# Mutating a minibinder against the PUA-like domain of rRNA methyltransferase F

An arginine on a target strand was the landmark of this site, with a hydrophobic patch running from it to a phenylalanine. The target was a bacterial rRNA small subunit methyltransferase F RNA-binding PUA-like domain-containing protein, and the binder had 82 residues. All structures and mutation effects here were computed, not measured.

Target: MAGEDDRRQVFSRVERRFGISESVFDDYLLFKRKRSWWLLRNTPLLQSASRFKVAGIGLRAFQQVGKYVKPSTRMIQMFGHLATKASVEMDEVQLHKLVGGDPVNAELDMEDGYVILSFEGYILGLGLLIDGRIHSQIPRKELSFS

Starting binder: SEEERRDPKFLIKMGLHLILVVPDEELSEKLMKAVEEFAENPSKENLGRLIIEALKLMGKSRAFSNEDLRRVIRIARERVLN

A model of the two together, with the target as the first chain:
């Protein structure tokens, strides 16, 4: 179970970059497994769920990447609507390029780093802004056409 | 796989995942009851109830299904390609 200092370090980075308040996560337990940070709701239902002895339950919300904490696409899809900054609305052309593996040129008034990608009000997932270009961080399997 | 989606253990795990991740206590309580009933008696009726409650809670997660995400991407491509 993560302590108060660990919670502050992880969630303050999310708040600083995206404006998602640390208090959004007050009802979640945070724990680290290997290089990943996981969220579980702090609910009386935890006791009921524990008797099924099922492994691997929870939201893998962040990954430690070197000295950086990378949000998962699922975390962004679930909480990204609460962001007040570092959100980028894609148009059809930009989204088509990102799906094809090409970065998208963007003139954005923000520091390089992770961004939240959206299209027509849908939160798509995570992107990475480097030198005026946005790269998709959405897993390829989630971008496949059927 | 299709076989995994019909496995009672997989369905129970999926239900528990939603309960412990999606922030809706009322729907989580209903889904937990459906999970417990299905685990005790995996009848067609209890399976149906489990699926219904899971879909309700999944709708609150705001996360896309893979199909929803692919649909949005397809629409954007069609608009670009005419």
């Amino acid at each position: 179970m993560a302590g108060e200092d660990d919670r502050r370090q992880v969630f303050s980075r999310v708040e600083r970059r995206f404006g998602i308040s640390e208090s959004v996560f007050d009802d979640y337990l945070l724990f680290k497994r290997k290089r990943s940070w996981w969220l579980l709701r702090n609910t009386p239902l935890l006791q009921s769920a524990s008797r099924f002895k099922v492994a691997g339950i929870g939201l893998r919300a962040f990954q430690q990447v070197g000295k950086y904490v990378k949000p998962s696409t699922r975390m962004i899809q679930m909480f990204g609507h609460l962001a007040t900054k570092a959100s980028v609305e894609m148009d059809e052309v930009q989204l088509h390029k990102l799906v094809g593996g090409d970065p998208v040129n963007a003139e954005l008034d923000m520091e390089d780093g992770y961004v939240i990608l959206s299209f027509e009000g849908y939160i798509l997932g995570l992107g990475l802004l480097i030198d005026g270009r946005i790269h998709s961080q959405i897993p390829r399997k989630e971008l496949s056409f059927s | 796989s299709e076989e995994e989606r019909r496995d009672p253990k997989f369905l129970i795990k999926m239900g528990l995942h939603l309960i412990l991740v999606v922030p809706d206590e009322e729907l989580s309580e209903k889904l937990m009851k459906a999970v417990e009933e299905f685990a005790e008696n995996p009848s067609k009726e209890n399976l149906g109830r489990l699926i219904i409650e899971a879909l309700k809670l999944m709708g609150k997660s705001r996360a896309f299904s893979n199909e929803d995400l692919r649909r949005v991407i397809r629409i954007a491509r069609e608009r670009v390609l005419n």

Binder helices 1 and 2 covered the target surface from R41 to F52, while helix 4 lay near target E92 and F119. Each design was compared with the parent, meaning the best design so far.

## L20F, V22A, E25Q

These mutations seemed to leave predicted affinity far lower, with no reliable pose. Binder L20, in helix 1, had nestled among target L40, L46, A49 and I57. Its backbone and that of loop residue V22 had hydrogen-bonded to target R41, which also formed a salt bridge with binder E25. Crowding and lost charge were both plausible causes.

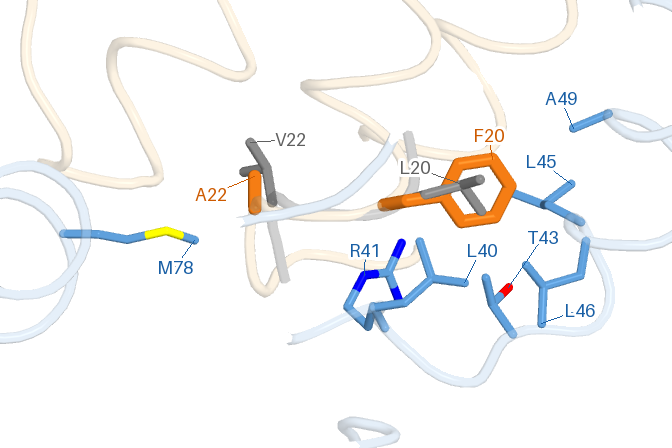
L20F and V22A near target L40, R41, L46 and A49, with old side chains gray, new ones orange and target residues blue. In every panel, a dashed line is a polar contact in that particular model; a bond that most other predictions lack is treated as absent in the text.

## K13E, L69K, V72I

With these mutations, the binder was expected to bind worse. In helix 1, E13 still touched target V54 but lacked the lysine's contact with I57 and hydrogen bond to the A55 backbone. In helix 4, position 69 lost target L124 and E142, and position 72 lost F119 and Y122.

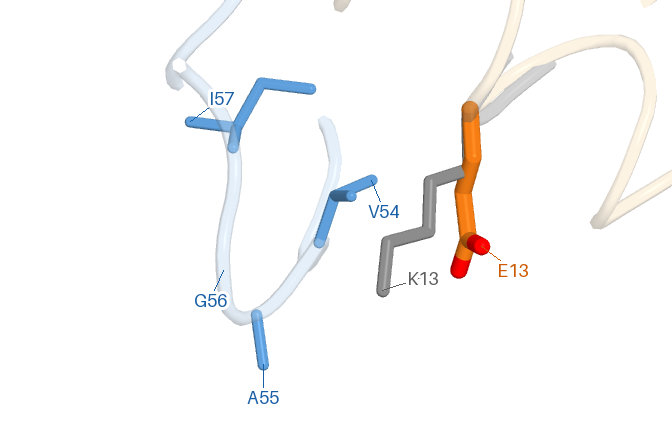
K13E beside target V54, A55 and I57.

## F64K, L69Q, R70Q

This set was computed to be unfavorable for binding. Binder loop residue 64 traded a backbone hydrogen bond with target R74 for one with Q77. Both glutamines found target backbone partners, but position 70 stopped packing against S144 and F145, and binder R62 lost target H81. The new polar contacts apparently did not compensate.

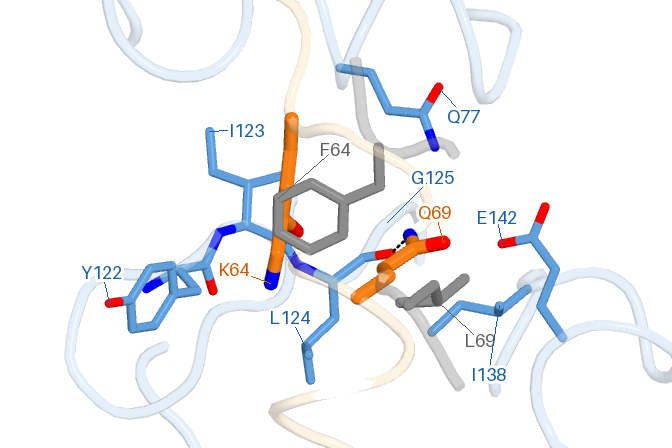
F64K and L69Q near target Q77, Y122, L124 and E142.

## G15A, K30R, L55F

This variant was a stronger predicted binder and became the parent. None of these positions, in helices 1, 2 and 3, steadily touched the target before or after. Elsewhere, binder F64 and N66 gained hydrogen bonds to target Q77 and R74, while helix 4 lost some packing. Alanine favors helices more than glycine does, so a steadier fold was one possible explanation.

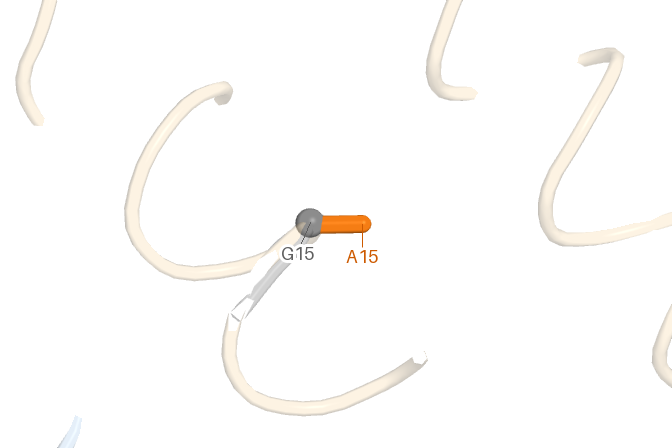
G15A, with no target residue close enough to draw.

## L20I, M32G, R79E

The modelled hold on the target was far weaker, and no dependable pose emerged. Isoleucine branched closer to the backbone than the well-packed L20. Glycine removed the helix 2 side chain covering target L45, S48 and A49, and R79E reversed a charge paired with target E92 and E120 in the starting design. Any could have hurt.

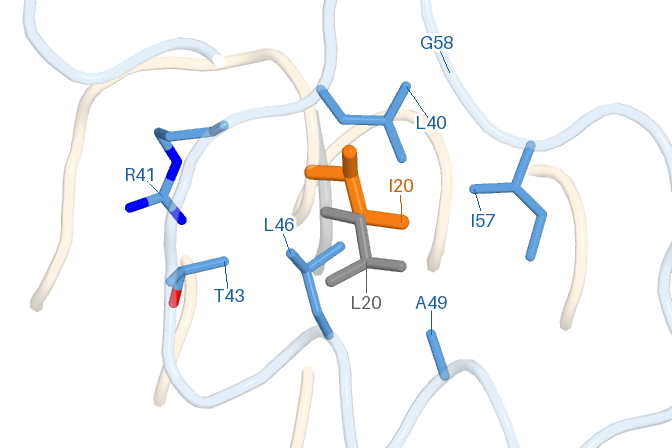
L20I among target L40, L46, A49 and I57.

## I19H, D24L, F64M

The predicted effect was strongly unfavorable, leaving the pose uncertain. Binder I19 had rested on target L45, a greasy partner probably less suited to histidine. D24 had only grazed target R41, while F64 had leaned on target Q77 and Y122.

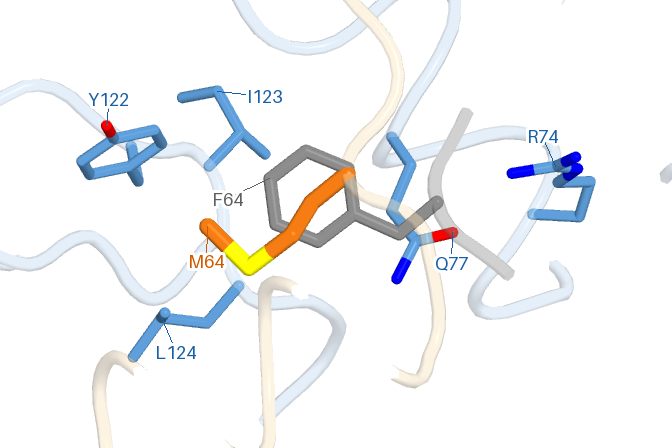
F64M near target R74, Q77 and Y122.

## E25A, S28F, A76Y

This trio appeared to leave computed affinity far lower, without a trustworthy pose. Binder E25 and S28, in helix 2, had both held target R41, and neither replacement could offer it a side-chain hydrogen bond. A76 had sat against target E92, L95 and F119.

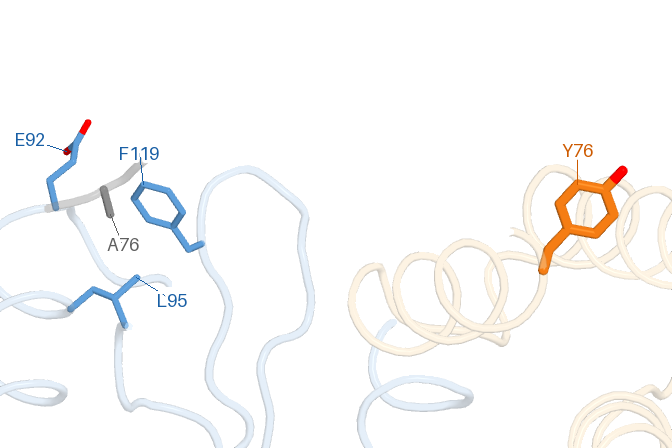
A76Y laid onto the earlier design's pose, beside target E92, L95 and F119.

## P8R, A54M, A76Y

With this set, the binder was predicted to bind better, and it became the parent. Positions 8 and 54 made no steady target contact before or after, and Y76 gave up the alanine's contacts. Binder A63 gained target M78, while R62 lost target H81. The contacts did not explain the gain, but A76Y was evidently tolerable here, pointing suspicion for the previous result at E25A and S28F.

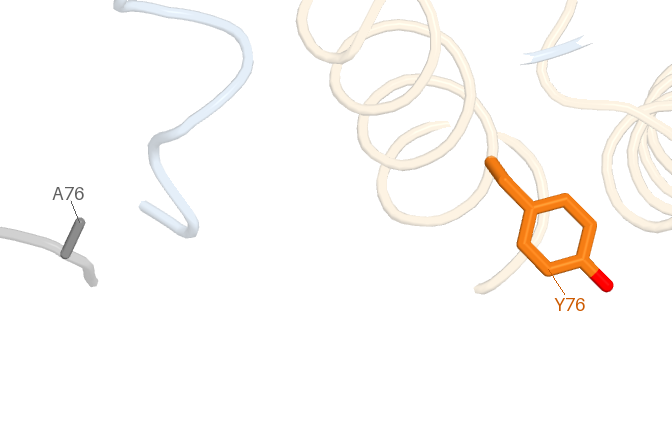
A76Y with the old binder laid onto the new pose and no target residue close enough to draw.

## I19V, E29L, R70E

These were about neutral for predicted binding, so the parent stayed. Binder V19 kept the backbone hydrogen bond to target R41, and both V19 and L29 still touched target L45, as suited aliphatic side chains. Position 70 lost only a marginal contact with target S146.

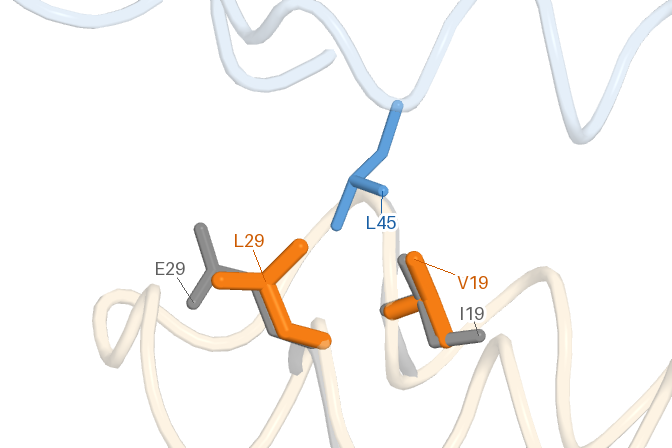
I19V and E29L beside target L45.

## L20D, E25Q, E67L

This variant was a far weaker binder in the prediction and had no credible pose. Aspartate put a charge where binder L20 had filled a hydrophobic pocket, and E25Q again neutralized the partner of target R41. Binder E67 had merely brushed target K141, making it a less likely cause.

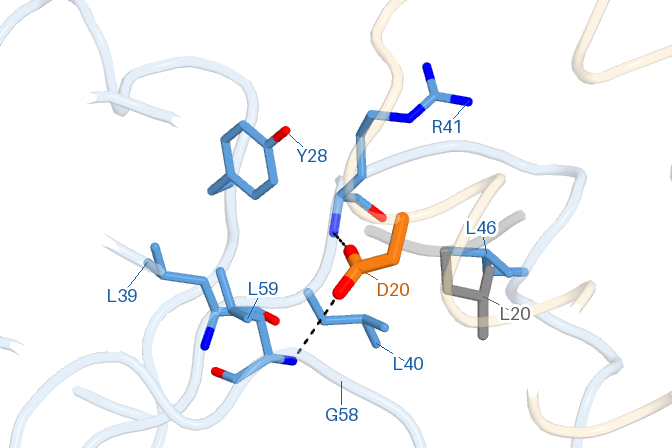
L20D near target L40, R41 and L46.

## I19W, L20F, R70S

The binder's computed hold was far weaker, with its placement unresolved. Two aromatics replaced the aliphatic residues beside target L45 and L46, where binder backbone met target R41. Their bulk may have disrupted that close approach. Binder R70 had hardly touched the target.

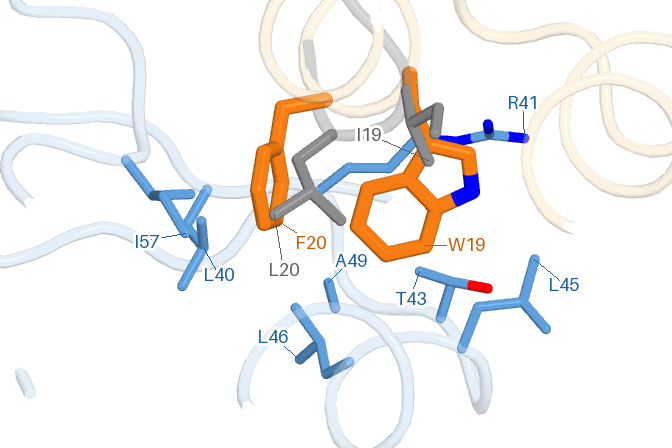
L20F and I19W near target R41, L45, L46 and A49.

## V35D, R62Q, R70N

The modelled effect was unfavorable. Binder V35, in helix 2, had packed against target F52, which aspartate scarcely reached. Q62 kept the contact with target Q77, and N70 lost little. A charge replacing a hydrophobic partner of F52 seemed the likeliest cause.

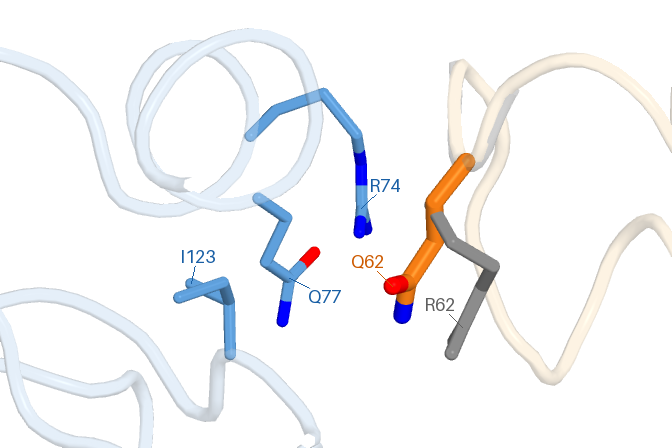
R62Q near target R74, Q77 and I123.

## V21T, E25W, S28L

These seemed to leave predicted affinity far lower, and no convincing pose remained. Binder V21, at the end of helix 1, had touched target G58, L59 and M78 and made a backbone hydrogen bond to Y28. Threonine added polarity there, while the other mutations removed both side-chain partners of target R41.

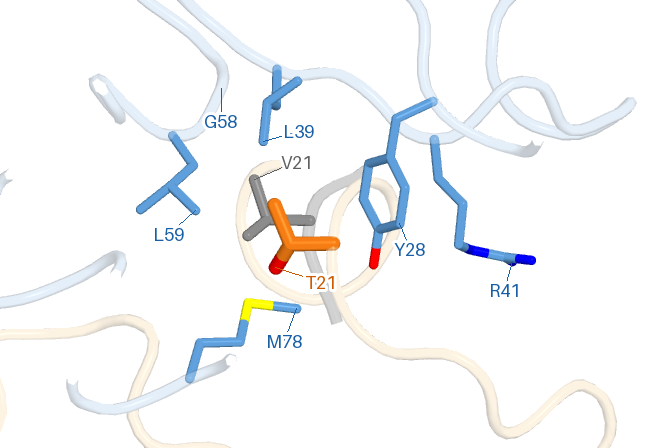
V21T near target Y28, G58, L59 and M78.

## M54A, F55L, Y76A

With these reversions, the binder was expected to bind about equally well, and the parent was kept. None of the positions steadily contacted the target in either form. This hinted that the earlier gains owed more to P8R, G15A or K30R, though none was tested alone.

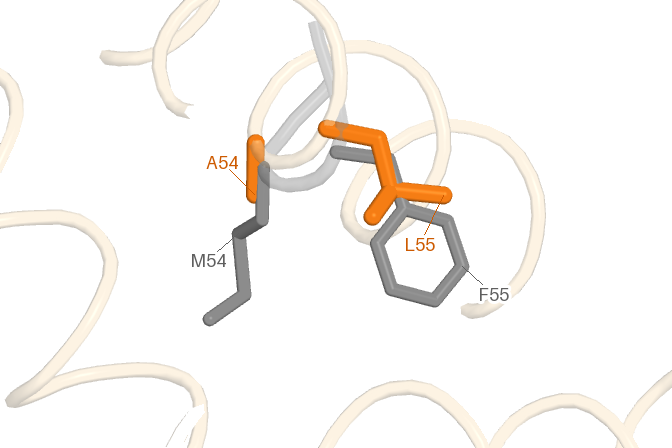
M54A and F55L, with no target residue close enough to draw.

## V22I, A39G, S65Q

This set was unfavorable for predicted binding. Binder I22 preserved the backbone hydrogen bond to target R41, but G39 lost target F52, and Q65 lost faint contacts with target R74 and E142. Glycine may have both uncovered F52 and loosened helix 2.

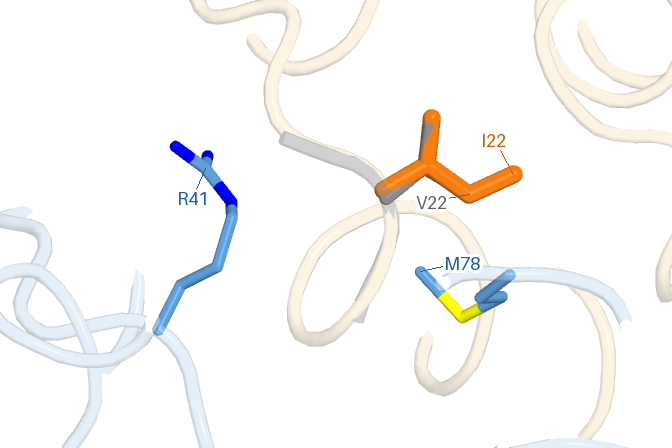
V22I beside target R41 and M78.

## V21S, E25S, A39L

This variant was modelled as a far weaker binder, lacking a reliable pose. Serine offered less hydrophobic surface than binder V21 to target L59 and M78, and could not replace the E25 salt bridge to target R41. A39L added bulk beside target F52, with unknown effect.

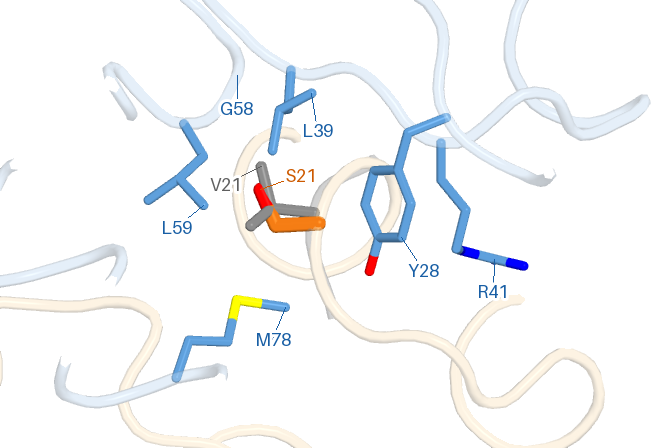
V21S near target Y28, L59 and M78.

## L16Y, E29L, E36Q

The predicted hold was far weaker. In helix 1, Y16 kept target A49 and F52 but lost V54. Binder Q36 lost its packing against F52, as did the unchanged V35. L29 still touched target L45 and had appeared in a neutral design, so the likelier problem was tyrosine or glutamine disturbing the fit around F52.

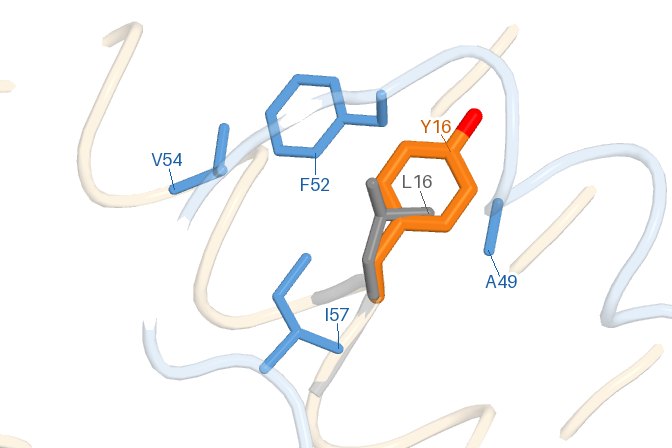
L16Y among target A49, F52, V54 and I57.

## The final design and what the target wants

The best design carried P8R, G15A, K30R, A54M, L55F and A76Y. Its predicted binding was far better than the start's, with a confidently modelled interface, although none of these residues steadily touched the target.

Final binder: SEEERRDRKFLIKMALHLILVVPDEELSERLMKAVEEFAENPSKENLGRLIIEMFKLMGKSRAFSNEDLRRVIRIYRERVLN

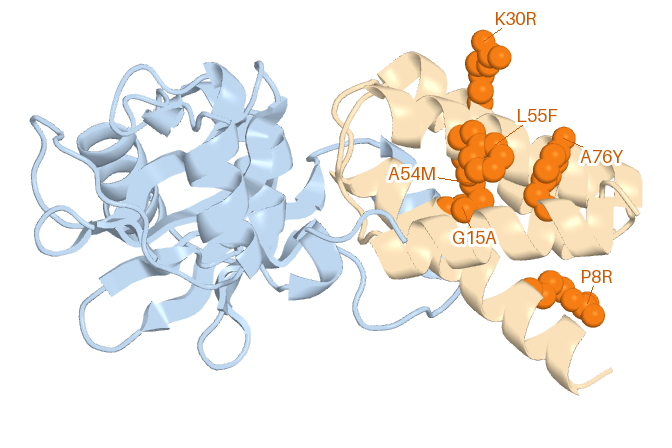
The final complex, with the target pale blue, the binder pale orange and side chains that differ from the start as orange spheres.

The predictions favored preserving helices 1 and 2, while helix 4 ended with no steady contacts. Since mutations came in threes, individual preferences remained inferences.

Around target R41, they favored binder backbone hydrogen bonds from positions 19, 20 and 22, an acidic E25 and a small, polar S28. The adjoining hydrophobic surface suited leucine at 20, valine at 21, isoleucine or valine at 19, and methionine at 32. Position 29 accepted glutamate or leucine. Target F52 was best enclosed by binder I12, L16, V35, E36 and A39, with K13 reaching target V54 and A55 nearby.

The changes to avoid, by these predictions, were aromatics at 16, 19 or 20, acids at 13, 20 or 35, polar residues at 21, glycine at 32 or 39, and loss of the charge at 25.